The target is a DUF2442 domain-containing protein from Pseudomonadota.

Target sequence: MYWDVKQVEVKDVHKLFVIFEDGKAGMFNLSPYLDFGVFKELQNNAYFKQVSIEHGAVTWPHGQDIAPETLYAETINQ

Starting antibody Fv, with heavy (HC) and light (LC) chains each numbered sequentially: VH: QVQLQQSGAELMKPGASVKISCKATGYTFISNWIEWVKQRPGHGLEWIGEINSRTGYTHYNEKFKGKATFTADKSSNTAYMQLSSLTSEDSAVYYCARIMLMGARIEIYWGQGTSVTVSS VL: DIKMTQSPSSMYASLGERVTITCKASQDIDNYLNWFQQKPGKSPKTLIYRTSKLADGVPSRFSGSGSGQDYSLTISSLEYEDMGIYYCLQYDDYPFTFGSGTKLEIK

Predicted structure:
């Protein structure tokens, strides 16, 4: 899918730089989500840095993930 | 508009099983985790557990292990909860809930509820 | 399991009155606590998340506070539309657990 994540990089505290399969690239700020449910663990910076890509989705070891469609829509382009 | 649409009310016999659906429409949800909650009159709210609709990973409240089983169909963006061996204590309204993004704001969004009535 | 002791179980209050509802956790929950309002026949609605953060569209007369084991929801000036049942939820540790609810009625 065009919203599949190709590359992800931690750029700052709770911020990701993301490149999608269609070439869209930009910044995503996770800070607003850290107050909710499974995302609370991502407040730990060492754990946040363990981000990876699993089947086109941004993921963390304990099962946190970001819906790729929403990440695509909410990533600030350029 | 983004919605969590739950299946309709169910009238069930003791010992039967029922499957409740929760369909998300749109792509403004930030989390693939879906929460399930039980509400019996006079008993408040109880967290049943959660499922990741992308991976199928689950967490169950121990109280509901063996009673509730979660599944998800990624292609239809639908989560399911099956309740087995129904008794009158399973008569309740069941909610699904999910974190969604509303413009720049994050909200926990709840389905409309599914009433299950188990006749004695 | 983390036990959430919610008080009072029910109350009557007058329009314009300050109302306070409390939840006490059986252990420190590090401010991972939400407040919900439920009106008859409706789904719950989020009022406050992470102890004190007002959800979008919620009137500013609602506020949340607390830390450690002790949390509260305050309505600074009660309005008729605030009638309903209020629940707290801790999400610090599994299983997530709700308070038993507070039914708020207007005299």
């Amino acid at each position: 899918m065009y919203w599949d994540v190709k590359q992800v990089e931690v750029k700052d505290v709770h911020k990701l730089f993301v490149i999608f399969e269609d070439g869209k690239a930009g910044m995503f700020n996770l800070s607003p989500y850290l107050d909710f449910g499974v995302f609370k663990e991502l407040q730990n910076n060492a754990y946040f840095k363990q981000v990876s890509i699993e089947h086109g989705a941004v993921t963390w070891p304990h099962g946190q993930d970001i819906a790729p469609e929403t990440l695509y829509a909410e990533t600030i382009n350029q | 508009q983004v919605q969590l649409q739950q299946s309709g009310a169910e009238l069930m016999k003791p010992g039967a099983s029922v499957k409740i659906s929760c369909k998300a429409t749109g792509y403004t949800f930030i989390s693939n985790w879906i929460e399930w909650v039980k509400q019996r009159p006079g008993h408040g709210l109880e967290w049943i557990g959660e499922i990741n609709s992308r991976t199928g990973y689950t967490h169950y409240n121990e109280k509901f292990k063996g009673k509730a089983t979660f599944t998800a169909d990624k292609s239809s963006n639908t989560a399911y909860m099956q309740l087995s061996s129904l008794t009158s204590e399973d008569s309740a309204v069941y909610y699904c809930a999910r974190i969604m993004l509303m413009g720049a704001r994050i909200e926990i969004y709840w389905g409309q509820g599914t009433s299950v009535t188990v006749s004695s | 399991d983390i036990k959430m002791t919610q008080s009072p179980s029910s109350m009557y209050a007058s329009l314009g009155e300050r109302v306070t509802i409390t939840c006490k956790a059986s252990q420190d929950i590090d401010n991972y606590l939400n407040w919900f309002q439920q009106k008859p026949g409706k789904s719950p609605k989020t009022l406050i998340y992470r102890t004190s953060k007002l959800a979008d569209g919620v009137p500013s007369r609602f506020s949340g506070s607390g830390s450690g084991q002790d949390y509260s929801l305050t309505i600074s000036s009660l309005e008729y539309e605030d009638m309903g049942i209020y629940y707290c939820l801790q999400y610090d540790d599994y299983p997530f657990t709700f308070g038993s609810g507070t039914k708020l009625e207007i005299k």

Every structure and effect on binding described here is computed rather than measured.

## Variant 1: HC 99

The mutation is I to L at HC position 99, where isoleucine rests against target F36. The modelled interaction is essentially unchanged, so the starting design remains the running best. Leucine keeps that contact and also reaches target F39, suggesting that either hydrophobic shape fits.

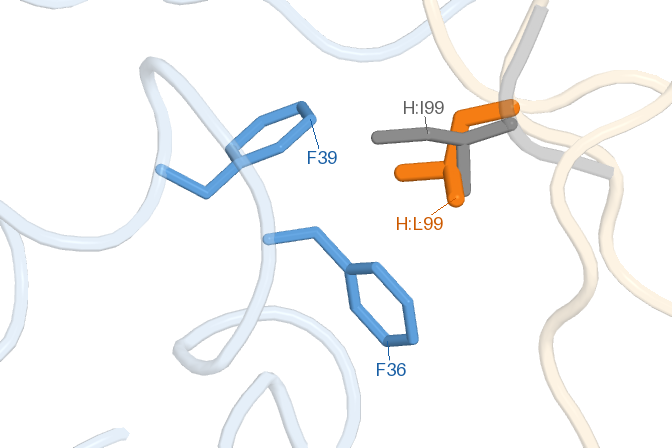
I to L at HC position 99, with the old side chain gray, the new one orange, and target F36 and F39 blue. The close-ups each come from a single predicted structure, whose polar contacts are dashed; a bond that most other predictions lack is treated as absent in the text.

## Variant 2: HC 54, LC 91

R to Q at HC position 54 accompanies Y to S at LC position 91. The arginine forms salt bridges with target E54 and D65, and the tyrosine lies against target D35, F36, G37 and K40. The calculation strongly disfavors the pair, and it is dropped. No reliable pose emerges, but serine may leave a gap where the ring sat.

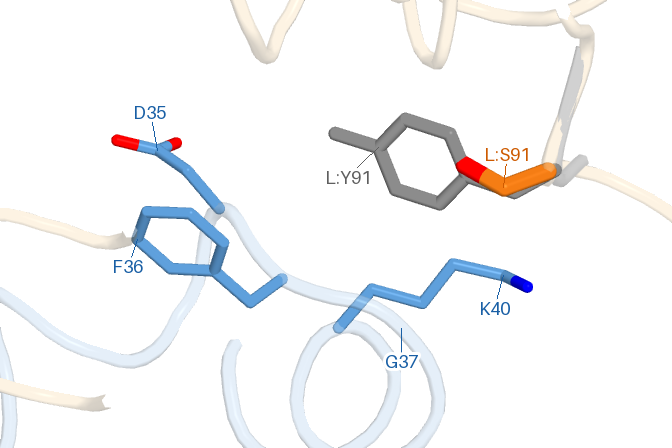
Y to S at LC position 91, overlaid on the earlier pose beside target D35, F36, G37 and K40.

## Variant 3: LC 32, 50, 92

The LC mutations are Y to K at position 32, R to G at position 50 and D to K at position 92. LC Y32 contacts target K40, LC D92 grazes it, and LC R50 pairs with target D35. This poorer predicted binder is set aside. Its placement is uncertain; a lost salt bridge and repulsion from target K40 are plausible costs.

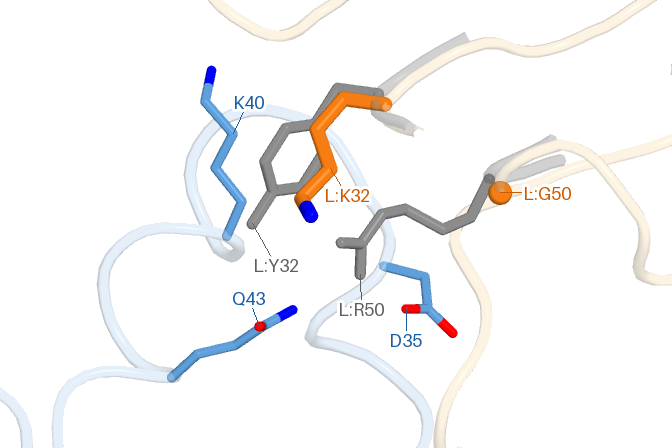
Y to K at LC position 32 and R to G at LC position 50, overlaid on the earlier pose near target D35 and K40.

## Variant 4: LC 96

F to W at LC position 96 replaces a CDR-L3 ring that only brushes target K40. The modelled interaction gets stronger, making this the running best. Tryptophan meets target G37 and V38, probably because its larger ring fills space that phenylalanine cannot.

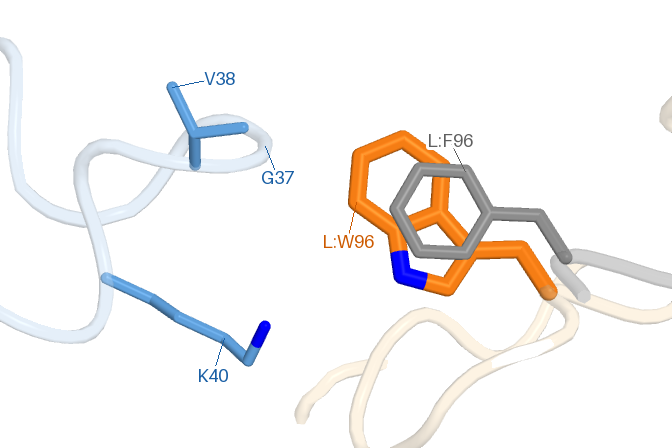
F to W at LC position 96, with target G37, V38 and K40.

## Variant 5: HC 52

N to R at HC position 52 replaces a hydrogen-bond partner of target D65. The result is a much poorer predicted binder and is discarded. It has no dependable pose; arginine may be hard to accommodate among the present neighbors, including bulky HC W33.

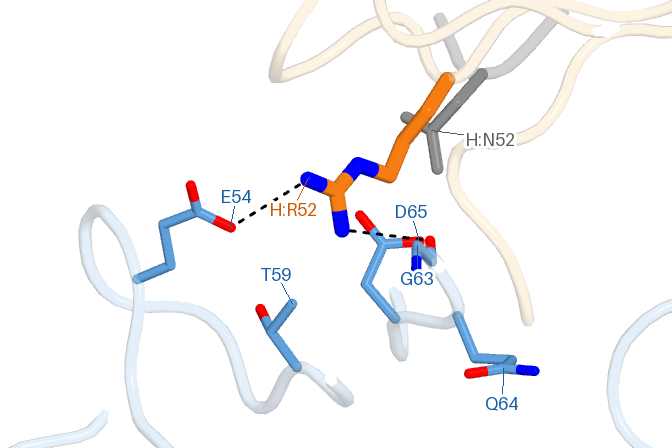
N to R at HC position 52, with target E54, G63 and D65.

## Variant 6: HC 31, 32, LC 91

S to T at HC position 31 and N to T at HC position 32 join Y to H at LC position 91. The serine touches target F39, the asparagine hydrogen-bonds to target D65, and the tyrosine to target D35 and K40. The calculation strongly favors this set, which becomes the running best.

HC T31 keeps its contact, HC T32 bonds to target D65 through both backbone and side chain, and LC H91 touches target F36 and bonds to the G37 backbone. LC Y32 also gains contact with target D35, F36 and G37. A closer fit at both patches is likely, though no mutation can be credited alone.

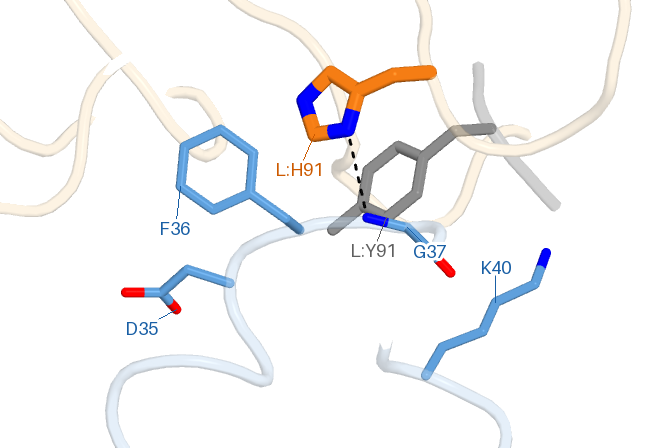
Y to H at LC position 91, with target D35, F36, G37 and K40.

## Variant 7: HC 33, 52, 53

The HC receives W to R at position 33, N to R at position 52 and S to R at position 53. The tryptophan bonds to the target G63 backbone and the asparagine to target D65, while the serine has no stable partner. This is a better predicted binder and takes over as the running best.

HC R33 and HC R52 both bond to the target G63 backbone, and HC R53 forms a salt bridge with target E69. HC R52 was disfavored alone, so perhaps removing the tryptophan makes room for it, or the new bridge offsets its cost.

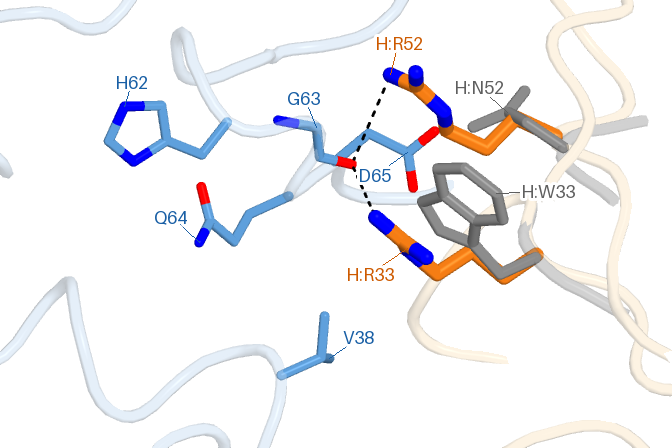
W to R at HC position 33 and N to R at HC position 52, with target V38, G63 and D65.

## Variant 8: HC 27, 33, 108

The HC mutations are Y to M at position 27, R to F at position 33 and I to F at position 108. The tyrosine contacts target W3, E69 and T70, the arginine target G63, and the isoleucine target F36. The modelled interaction gets much weaker, and the running best stands.

HC M27 preserves its contacts, HC F33 trades a hydrogen bond for packing, and HC F108 loses steady contact. Either loss could contribute, as could the hydrogen bonds that vanish at HC T31 and HC Y57.

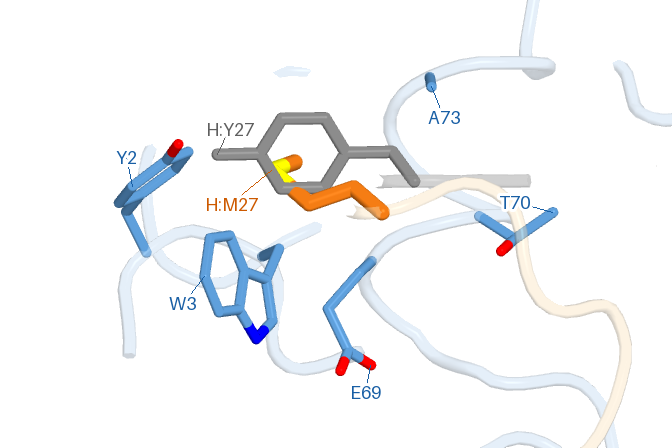
Y to M at HC position 27, with target W3, E69 and T70.

## Variant 9: HC 106, LC 92

I to L at HC position 106 comes with D to G at LC position 92. The isoleucine sits against target P32, Y33 and F36, and the aspartate now forms a salt bridge with target K40. Strongly disfavored by the calculation, the pair is dropped. Neither new residue holds a lasting contact, possibly because losing the bridge loosens this side of the interface.

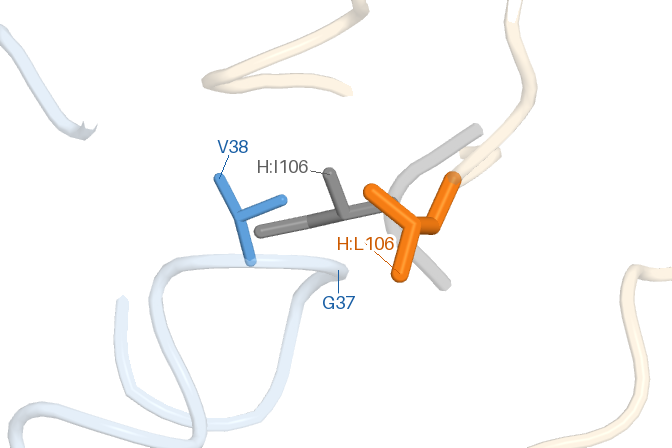
I to L at HC position 106 near target G37 and V38, with the old binder overlaid on the new pose.

## Variant 10: HC 52, 106

R to L at HC position 52 replaces a hydrogen-bond donor to target G63, and I to S at HC position 106 replaces a contact with target P32, Y33 and F36. The variant is a far poorer predicted binder and is not kept. Its pose is unresolved, but leucine's side chain cannot hydrogen-bond, and serine probably suits the aromatic patch poorly.

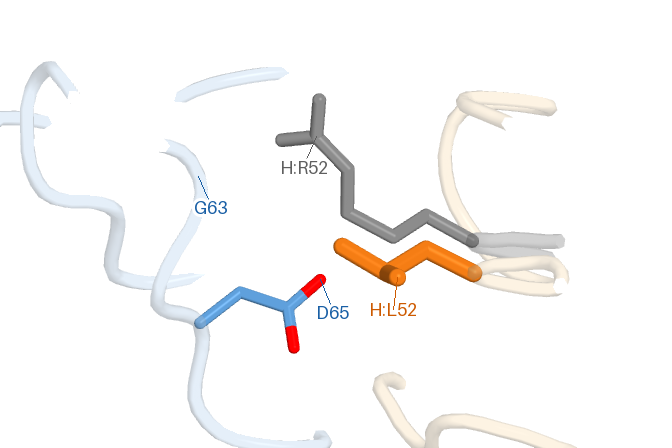
R to L at HC position 52, overlaid on the earlier pose beside target G63 and D65.

## Variant 11: HC 106, LC 49

I to L at HC position 106 now accompanies Y to F at LC position 49. The isoleucine touches target P32, Y33 and F36, and the framework tyrosine touches target D35. The modelled interaction gets stronger, and both mutations enter the running best.

HC L106 covers target Y33, D35 and F36, and LC F49 meets target D35 and F36, although HC I108 loses its contact there. This points to the glycine as the problem in variant 9, unless LC F49 compensates for the leucine.

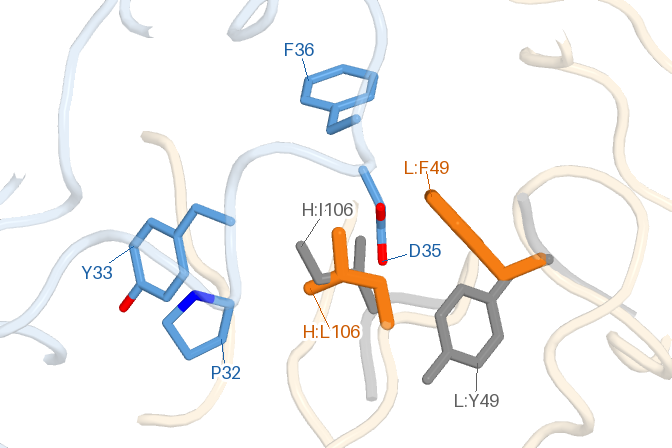
I to L at HC position 106 and Y to F at LC position 49, with target P32, Y33, D35 and F36.

## Variant 12: HC 52, 55, 57

The HC receives R to N at position 52, T to V at position 55 and Y to H at position 57. The arginine bonds to target G63, the threonine touches target E54 and H55, and the tyrosine bonds to target E54. The calculation disfavors the set, leaving the running best unchanged. HC N52 regains its bond to target D65, but the other two largely release target E54, a likely cost.

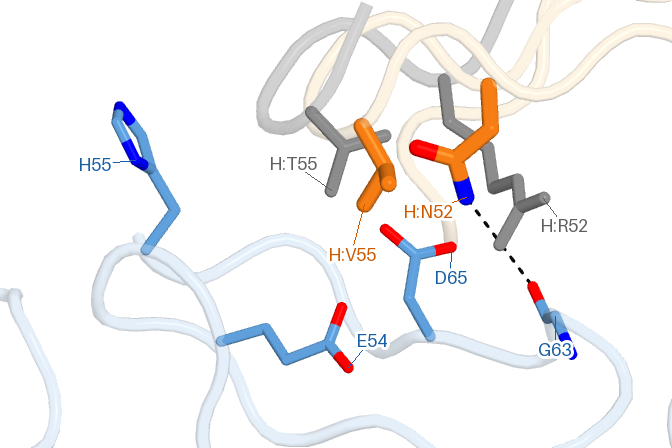
R to N at HC position 52 and T to V at HC position 55, with target E54, H55, G63 and D65.

## Variant 13: HC 33, 57, LC 32

R to K at HC position 33 and Y to L at HC position 57 join Y to V at LC position 32. HC R33 contacts target V38 and G63, HC Y57 bonds to target E54, and LC Y32 spans target D35, F36, G37 and K40. A much poorer predicted binder results and is discarded. Without a trustworthy pose, lost hydrogen bonds and ring packing are only possible explanations.

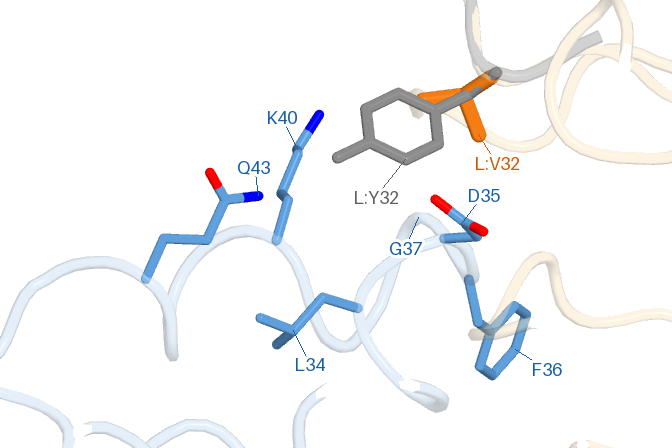
Y to V at LC position 32, overlaid on the earlier pose near target D35, F36, G37 and K40.

## Variant 14: LC 50

R to G at LC position 50 removes a side chain that packs and forms a salt bridge with target D35. The modelled interaction gets far weaker, so arginine stays. No pose is well defined, but this isolated mutation suggests that the contact matters; glycine's flexibility may add to the cost.

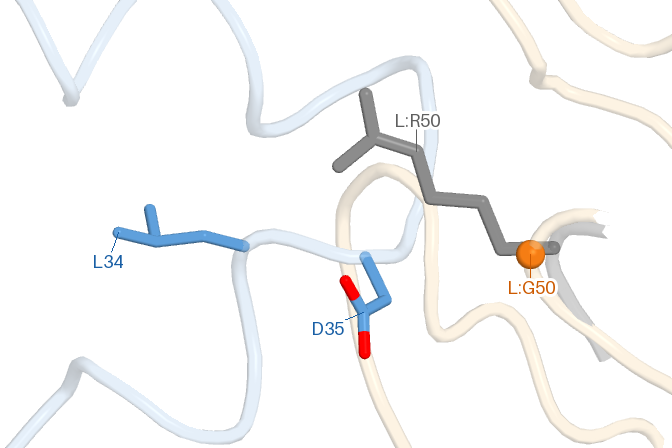
R to G at LC position 50, overlaid on the earlier pose beside target L34 and D35.

## Variant 15: HC 31, 32, 99

The HC mutations are T to S at position 31, T to D at position 32 and I to S at position 99. Both threonines hydrogen-bond to target D65, and the isoleucine touches target F36. The combination is heavily disfavored by the calculation and dropped. Its geometry is uncertain, but aspartate may repel target D65, and HC S99 offers little hydrophobic surface.

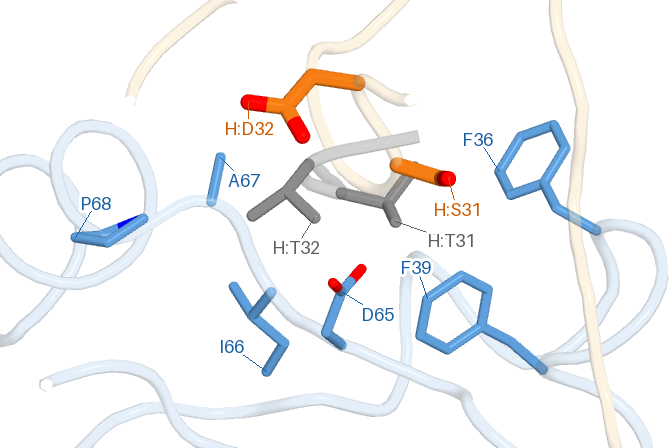
T to D at HC position 32 and T to S at HC position 31, with target F39, D65 and A67.

## Variant 16: HC 29, 52, LC 32

F to D at HC position 29 and R to M at HC position 52 accompany Y to A at LC position 32. The phenylalanine's backbone bonds to target T70, the arginine bonds to target G63, and the tyrosine covers target D35, F36, G37 and K40. The modelled interaction weakens sharply, and none is kept.

The binder shifts, with HC D29 retaining the backbone bond, HC M52 packing without a hydrogen bond, and LC A32 out of steady contact. Contacts with target E54 also disappear, so the damage is probably distributed.

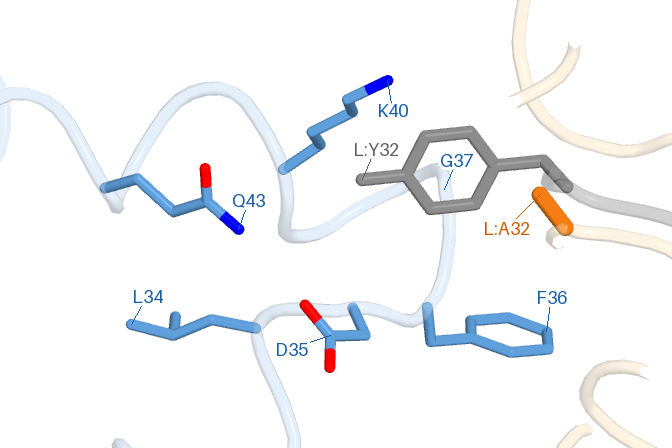
Y to A at LC position 32, with target D35, F36, G37 and K40.

## Variant 17: HC 54

R to E at HC position 54 reverses the charge of a residue that now pairs with target D4 and contacts target H55 and P68. The calculation shows no clear preference, and the running best stands. HC E54 rests against target A57 and P68, while HC K74 picks up the bond to the target H55 backbone, perhaps compensating.

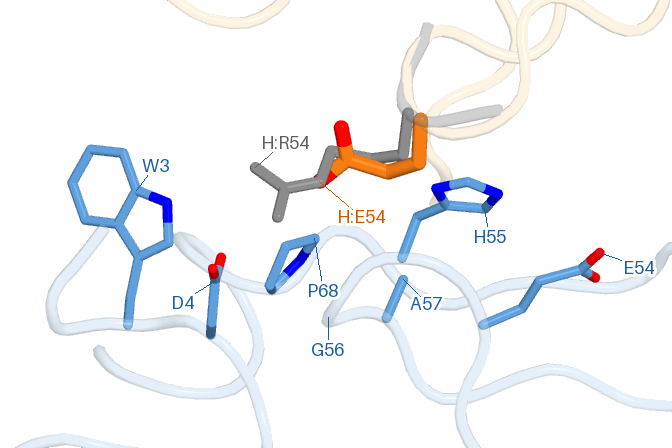
R to E at HC position 54, with target D4, H55, A57 and P68.

## Variant 18: LC 32, 91

The LC receives Y to W at position 32 and H to L at position 91. The tyrosine lies across target D35, F36, G37 and K40, and the histidine touches target F36 and bonds to the G37 backbone. This is a much poorer predicted binder and is set aside. LC W32 keeps its contacts and adds a hydrogen bond, whereas LC L91 scarcely reaches target G37. Losing histidine seems the likelier cause, though tryptophan's bulk could contribute.

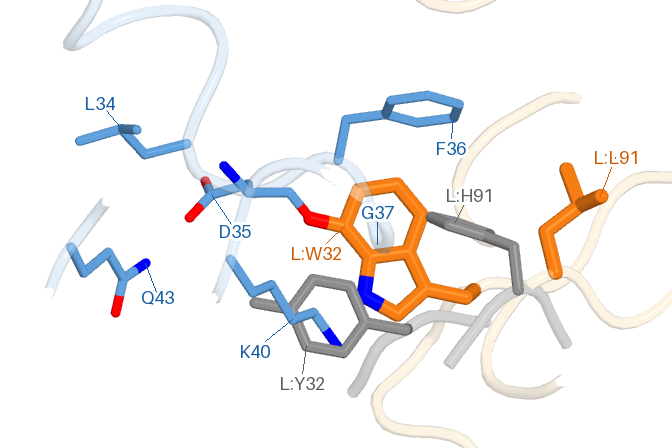
Y to W at LC position 32 and H to L at LC position 91, with target D35, F36, G37 and K40.

## What the predictions favor

The overall best is variant 11, which also carries the mutations of variants 4, 6 and 7 and is a far better predicted binder than the start.

Its sequence: VH: QVQLQQSGAELMKPGASVKISCKATGYTFITTRIEWVKQRPGHGLEWIGEIRRRTGYTHYNEKFKGKATFTADKSSNTAYMQLSSLTSEDSAVYYCARIMLMGARLEIYWGQGTSVTVSS VL: DIKMTQSPSSMYASLGERVTITCKASQDIDNYLNWFQQKPGKSPKTLIFRTSKLADGVPSRFSGSGSGQDYSLTISSLEYEDMGIYYCLQHDDYPWTFGSGTKLEIK

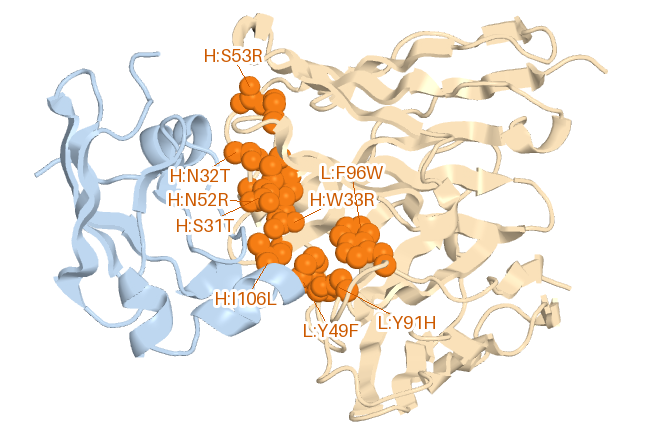
The final complex, with the target pale blue, the binder pale orange and side chains that differ from the start as orange spheres.

Around target Y33 and F36, the predictions favor hydrophobic side chains: isoleucine or leucine at HC 99 and HC 106, with rings at LC 49 and LC 96, where tryptophan is the only individually isolated gain. Along target D35 to K40, they favor LC Y32 for packing, LC H91 for its hydrogen bond, and complementary charges, with LC R50 facing target D35 and LC D92 facing target K40.

Near target G63 and D65, they favor hydrogen-bond donors: threonines at HC 31 and HC 32, and arginines at HC 33 and HC 52, introduced together with HC R53 opposite target E69. HC Y57 holds target E54, while HC 54 tolerates either charge.

The calculations argue against removing LC R50 or introducing HC R52 alone. With less certainty, because the mutations came in groups, they also disfavor losing the rings at LC 32 and LC 91, placing serine against target F36 or an acid against target D65, and making the partners of target G63 nonpolar.